The target was a GCN5-related N-acetyltransferase from Thermomonosporaceae. Its site combined helices, strands and loops, with aromatic side chains and prolines set among charged residues.

Target sequence: MRIEVDRLDGRRVMAIADRITALYRSCYRRPPWSETPEQMASYDGKLAEAAARPGFTALTAAAGNGRRRLLGVCYGWPTPALSEGDRVHDAVTRAFGAARAAELIGGAFAVAELFVHPDAQGQGIGRRLVQAVVRDRPAAWLITYARSPAARLYRSLGWRDQGPLPADLYPRLRLSLFTLRAPAEASSTPP

The starting design was a three-helix minibinder of 64 residues: MDEEIKQNVKDFIEDFRELVKSGEIDKDDSLGYILAKENAFQFYPLMDEEEKKEMEELVKKFKQ

A model of the two together, with the target as the first chain:
């Protein structure tokens, strides 16, 4: 099966929002989460908010004639100035200090969502999407559970685990900040 | 399956069990709820049958 990866801005994402939402529901209506459509109803609004962010970028993986079958999506946006209140930005600042936090995430591309259809897993789709969304960017960051399968993927792609976030961000989840920086010559292109 | 991966699965289930036991659950559209859901989705295919059964029961309690 030939899988095509495409880069979309927010307007193009909203043009296929129904397909992205259907993929999200395919992931989370199954065990263990087994969410109902009502429980997932807020995702439409979250996607729209994300797509409206300055510099929003999405990568889609699709197959079949006319890329009819959506198999995966990854998206994010550049981190705005740290003067805006944000639970995650504040947690990074508390964990690493203001100067280091600005170095790690200021202006960097935040990878916000990555999901792959359950029946399409194990085909390297997640790897392709993450690599594509950060390609040609000087820096990227995300947070996730430190020992998750996704964290193992990120390490294999050269992401660095910078260390734990404060426990009060969400208790009982051992979250870490992961960052990726382009080699110096690749990052010499002005932002 | 890699022994490290098996241990990571066990650690995640223990963390999630403690989360449910704590009663410190903010379940609707919160960052923690979203992260728990995403990580459970990633770990579940790596679980054996008994782990899957426990995880499903823990999620039911988490969502109550």
């Amino acid at each position: 099966m030939r899988i095509e990866v495409d880069r979309l801005d927010g307007r193009r994402v909203m043009a296929i929002a129904d397909r992205i939402t259907a993929l999200y529901r395919s992931c989370y209506r199954r065990p263990p989460w087994s969410e109902t459509p009502e429980q997932m109803a807020s995702y439409d609004g979250k996607l729209a908010e994300a797509a409206a962010r300055p510099g929003f970028t999405a990568l889609t993986a699709a197959a079949g004639n006319g890329r009819r079958r959506l198999l995966g999506v990854c998206y994010g946006w550049p981190t705005p100035a740290l003067s805006e209140g944000d639970r995650v930005h504040d947690a990074v600042t508390r964990a690493f200090g203001a100067a280091r936090a600005a170095e790690l995430i200021g202006g960097a591309f935040a990878v916000a969502e990555l999901f792959v259809h359950p029946d399409a897993q194990g085909q390297g789709i997640g790897r392709r999407l993450v690599q594509a969304v950060v390609r040609d960017r000087p820096a990227a960051w995300l947070i996730t559970y430190a020992r998750s399968p996704a964290a193992r993927l990120y390490r294999s792609l050269g992401w660095r685990d910078q260390g734990p976030l404060p426990a009060d961000l969400y208790p009982r989840l051992r979250l870490s900040l992961f960052t990726l920086r382009a080699p110096a010559e690749a990052s010499s292109t002005p932002p | 399956m890699d022994e490290e991966i098996k241990q990571n699965v066990k650690d995640f289930i223990e963390d999630f069990r403690e989360l449910v036991k704590s009663g410190e659950i903010d379940k609707d559209d919160s960052l923690g709820y979203i992260l728990a859901k995403e990580n459970a989705f990633q770990f579940y295919p790596l679980m054996d049958e008994e782990e899957k059964k426990e995880m499903e029961e823990l999620v039911k309690k988490f969502k109550q």

All structures and binding effects here were computed, and none was measured in an experiment. Each step made one or more substitutions in the parent, meaning the best binder up to that point.

Step 1, Y33->H in helix 2, came out far behind in the prediction. The tyrosine had rested against target W33 and hydrogen-bonded to both W33 and E35. The shorter histidine may have been unable to reach the same partners, but the variant could not be placed reliably, so its contacts were unknown.

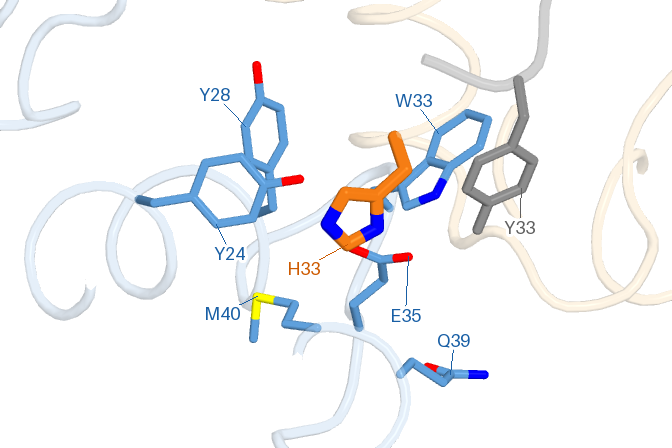
Y33->H overlaid on the parent's pose near target W33 and E35, with the old side chain gray, the new one orange and target residues blue. Throughout, dashed lines are the polar contacts of just the one model drawn; a bond that most other predictions lack is treated as absent in the text.

Step 2, D11->E in helix 1, left predicted binding about the same. The longer acid kept the salt bridge to target R147 and added one to R174, but the extra pairing brought no clear benefit and was not kept.

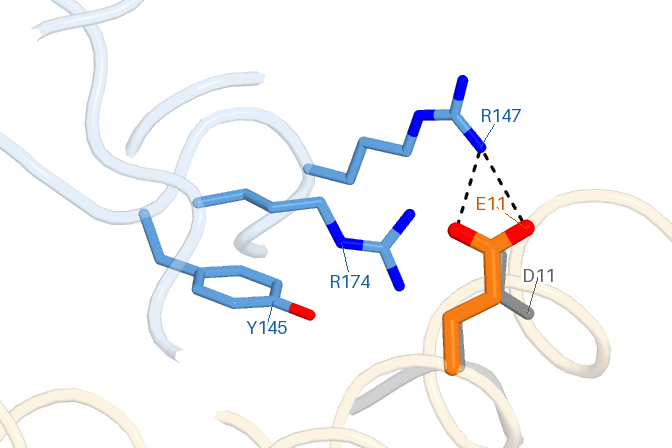
D11->E beside target Y145, R147 and R174.

In step 3, the loop substitution D29->E came out level with the parent. Aspartate had contacted target S42 and K46, whereas glutamate formed a salt bridge with target R87 and a hydrogen bond to Y170. One set of contacts apparently offset the other, and the parent stayed.

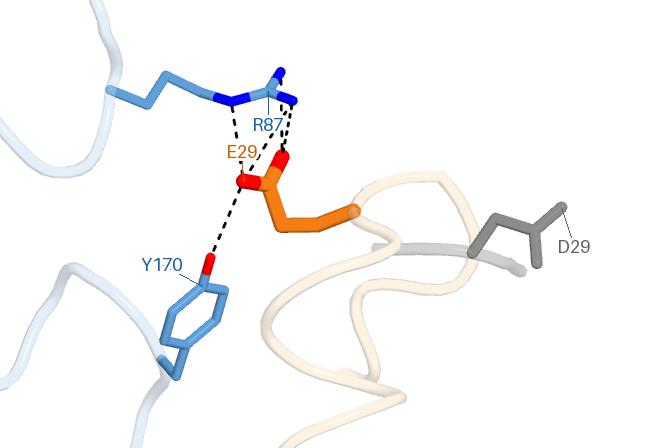
D29->E near target R87 and Y170, with the parent overlaid on the new pose.

Step 4 combined F12->M, G32->V and F43->M, and the modelled interface deteriorated. Binder M12 in helix 1 still met target Y145, and V32 in helix 2 settled against target Y170. Further along helix 2, F43 had covered target Y145, S148 and P149, but methionine reached only P149. Losing two aromatic rings around Y145 was a plausible cause, though no substitution was tested alone.

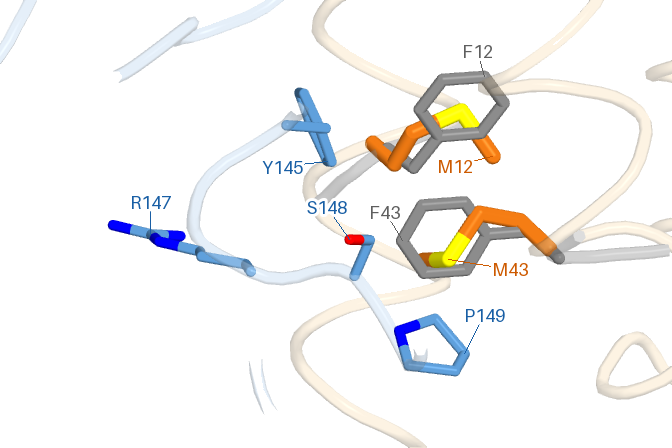
F43->M and F12->M around target Y145, S148 and P149.

Step 5, K37->R in helix 2, was predicted to boost binding and was carried forward. Like lysine, arginine hydrogen-bonded to target Y24, lay against Y28 and W33, and paired with E35. Its flat guanidinium group may have suited this aromatic, acidic pocket better. Elsewhere, binder I25 and D29 picked up contacts with target Y170.

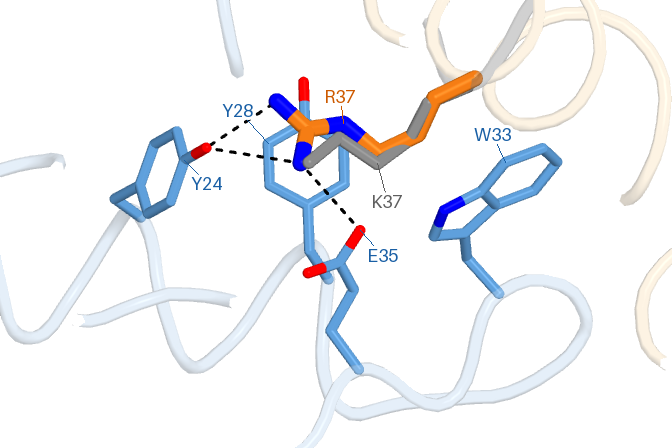
K37->R among target Y24, Y28, W33 and E35.

Step 6 repeated Y33->H on the R37 parent and was predicted to diminish binding sharply. Tyrosine had both touched and hydrogen-bonded to target W33 and E35, while the histidine variant again had no dependable placement. Arginine nearby evidently did not make up for the change.

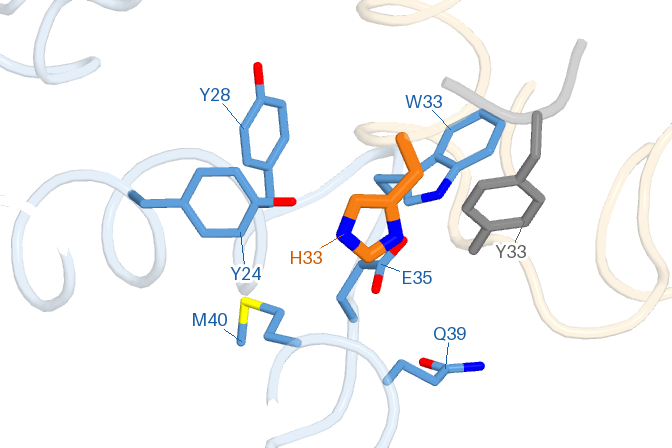
Y33->H overlaid on the parent's pose near target Y28, W33 and E35.

With N39->L in helix 2, step 7 came out ahead in the prediction. Both side chains leaned on target Y145, but leucine offered the ring a nonpolar surface, probably avoiding the cost of burying an amide. Binder F41 also regained target P118, although binder L31 and L35 lost some packing. L39 joined R37 in the parent.

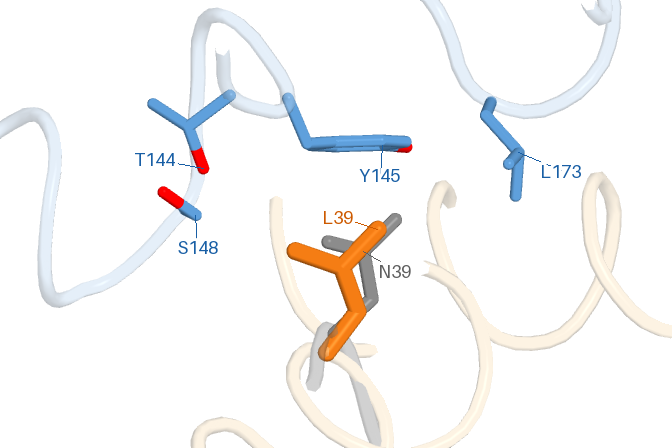
N39->L beside target T144, Y145 and S148.

Step 8, Y44->L in helix 2, fell behind in the prediction. Tyrosine had spanned target P31 and P32, while leucine met only P32. Binder M55 and E56 also lost their contacts with these prolines, so the cost may have come from a wider loosening around that target loop.

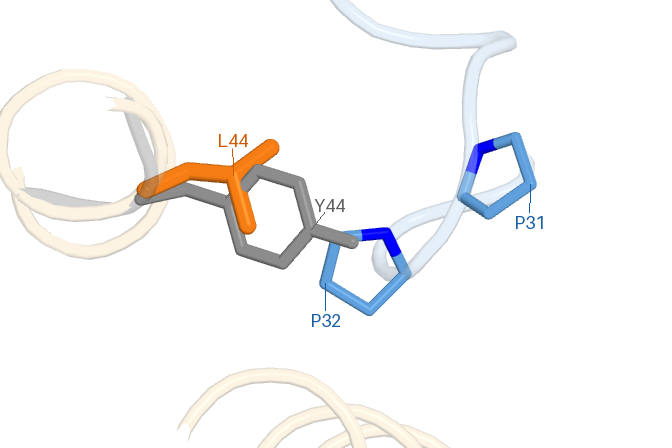
Y44->L beside target P31 and P32.

Step 9, P45->S in helix 2, made no appreciable difference to the modelled interface. Proline had only grazed target Q121 and serine found no lasting partner, as might be expected at the edge of the site. The parent was retained.

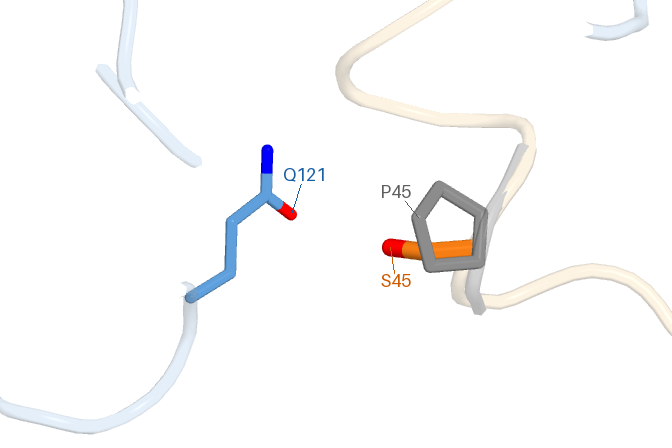
P45->S near target Q121.

In step 10, E56->M in helix 3 left the prediction essentially unchanged and was not adopted. Glutamate had touched target P31 and P32 without forming a salt bridge, and methionine kept P32. The charge seemed to matter little here.

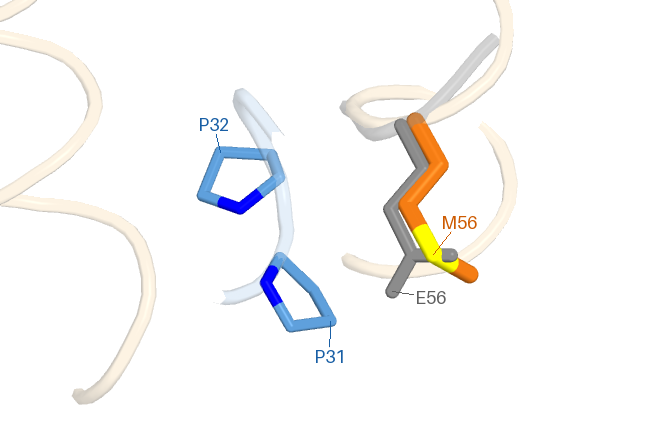
E56->M beside target P31 and P32.

Step 11 brought together K21->E, Y33->D and R37->K, and was predicted to diminish binding. Position 21 in helix 1 had no stable target contact in either form. Aspartate at 33 lost the tyrosine's hydrogen bonds, scarcely reached target W33 and put a negative charge near target E35. Lysine kept the partners of arginine but reversed an earlier gain, so either helix 2 change could have contributed.

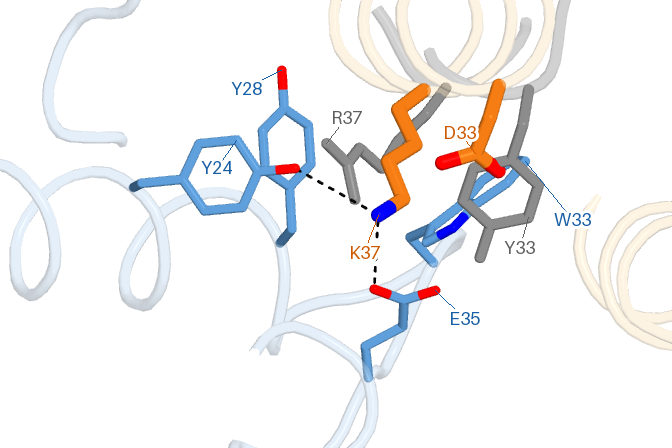
R37->K and Y33->D among target Y24, Y28, W33 and E35.

Step 12, E18->G in helix 1, finished even with the parent in the prediction. Side-chain packing against target R172 gave way to a backbone hydrogen bond with the same residue, suggesting that the glutamate was dispensable. The parent stayed.

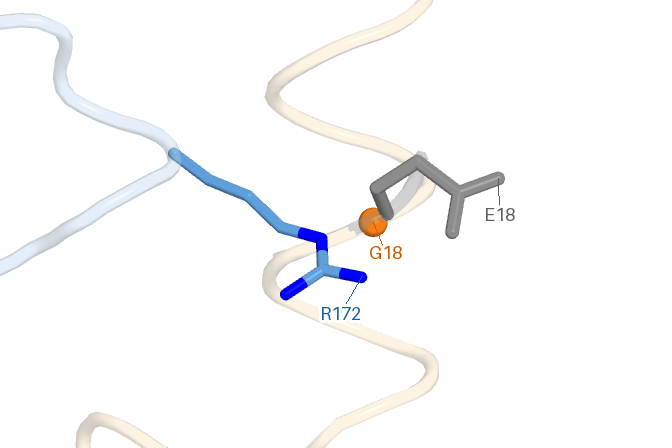
E18->G beside target R172.

Y44->W, in step 13, had little effect on predicted binding and was not kept. Tryptophan covered target P31 and P32 as tyrosine had. Aromatic faces generally sit well on proline rings, but the larger one reached no new partner.

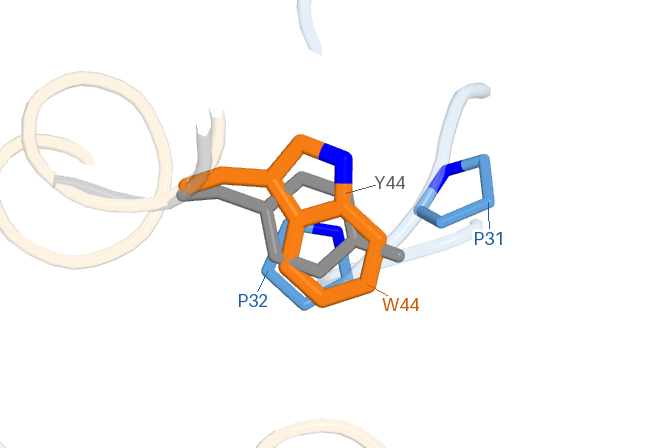
Y44->W beside target P31 and P32.

Step 14 made L19->F, E24->K and F41->S, and the modelled interface held steady. In helix 1, position 19 exchanged target R172 for Y170 and L173, while loop position 24 stayed against target P171. In helix 2, serine gave up the packing of F41 against target C27, Y28, P118 and Q121. Either gains and losses cancelled or that ring contributed little. None was carried forward.

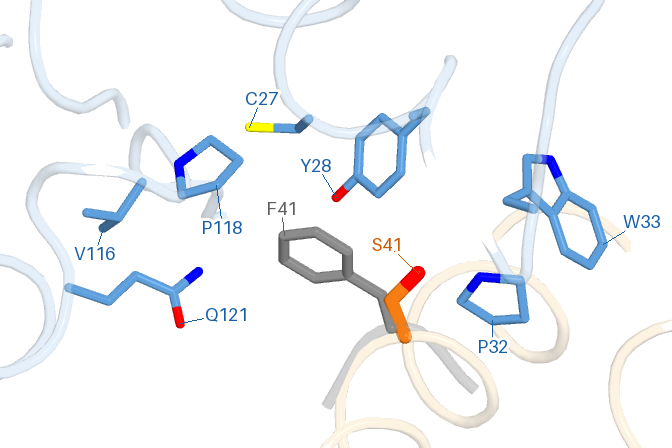
F41->S near target C27, Y28, P118 and Q121.

Step 15, Y44->S, came out level in the prediction, leaving the parent in place. Serine touched only target P32, as leucine had, so an aromatic ring was not required. This time binder M55 and E56 kept their proline contacts, which might explain why serine was tolerated where leucine was not.

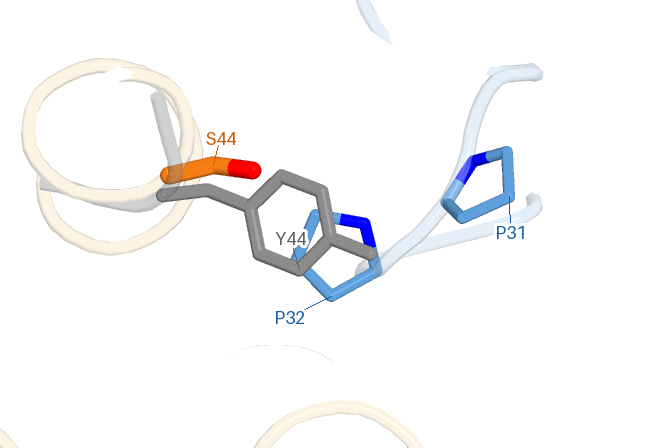
Y44->S beside target P31 and P32.

After L39->K in step 16, the modelled interface deteriorated. Lysine stayed against target Y145 and added a hydrogen bond to T144, but found no salt bridge. Partly burying a charge probably cost more than that bond returned, in keeping with leucine's earlier advantage over asparagine.

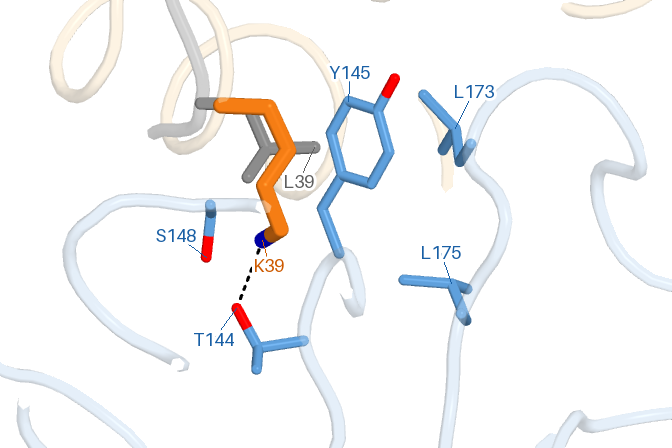
L39->K beside target T144, Y145 and L175.

Step 17 combined L31->F, G32->L and F41->A, all in helix 2, and the modelled interface improved. Phenylalanine kept the contacts with target V88 and Y170 and added I143. At 32, leucine packing replaced a backbone hydrogen bond to target Y170. Alanine gave up the contacts of F41 and merely brushed target Y28 and P32. Fuller hydrophobic packing around Y170 was a likely reason, though the effects were not separated. All three were carried forward.

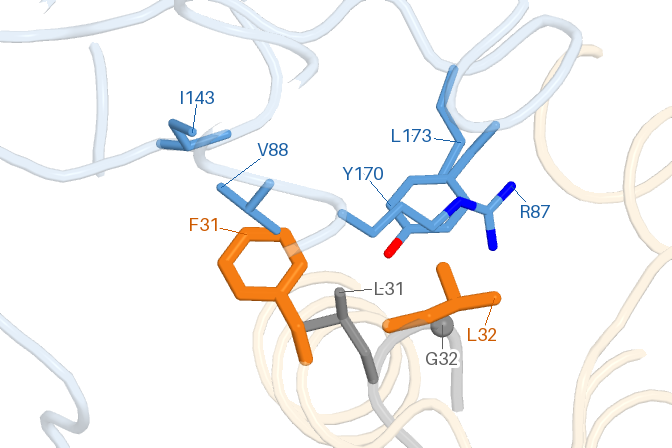
L31->F and G32->L among target V88, I143 and Y170.

Step 18, with F12->Y, F31->V and R37->W, came out far behind in the prediction. Tyrosine still met target Y145, but valine kept only target Y170, losing V88 and I143. Tryptophan lay against target Y28 and W33 without arginine's hydrogen bond to Y24 or its salt bridge, which in this parent went to target E113. Binder Y33 also lost its hold on target W33 and E35. Both packing and polar contacts suffered, so no single substitution could be blamed.

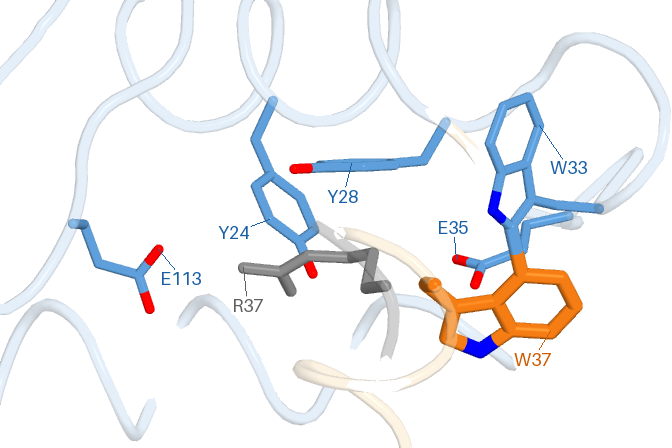
R37->W among target Y24, Y28, W33, E35 and E113.

The best design overall came from step 17. It carried L31->F, G32->L, K37->R, N39->L and F41->A, and came out far ahead of the start in the prediction, with a confidently modelled interface.

Final sequence: MDEEIKQNVKDFIEDFRELVKSGEIDKDDSFLYILARELAAQFYPLMDEEEKKEMEELVKKFKQ

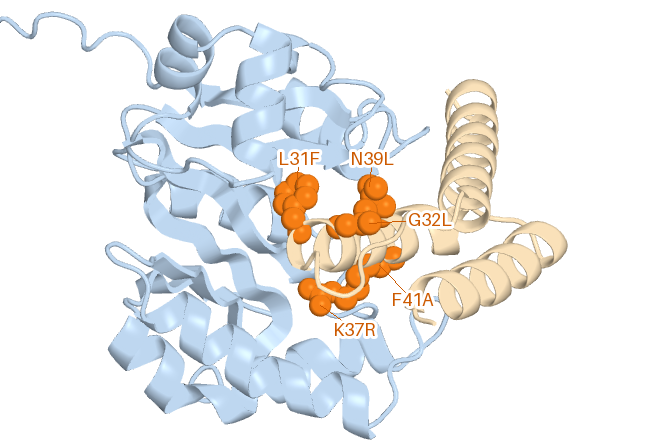
The final complex, with the target pale blue, the binder pale orange and side chains that differ from the start shown as orange spheres.

The predictions favored an interface carried by binder helix 2. Its polar anchors were tyrosine at 33, hydrogen-bonded to target W33 and E35, and arginine at 37, lying among target Y24, Y28 and W33 within reach of a glutamate. Position 39 did best with nonpolar leucine against target Y145. On the weaker evidence of combined substitutions, the predictions also favored large hydrophobic side chains at 31 and 32 near target Y170, and phenylalanines at 12 and 43 around target Y145.

Binder positions 11, 18, 29, 45 and 56 tolerated the changes tried, and 41 could be small, at least alongside other substitutions. The predictions argued against histidine at 33 above all, and against lysine at 39 and leucine at 44. Aspartate at 33, valine at 31 and tryptophan at 37 were suspect, though seen only in combinations. An added hydrogen bond or salt bridge was not in itself enough to boost predicted binding.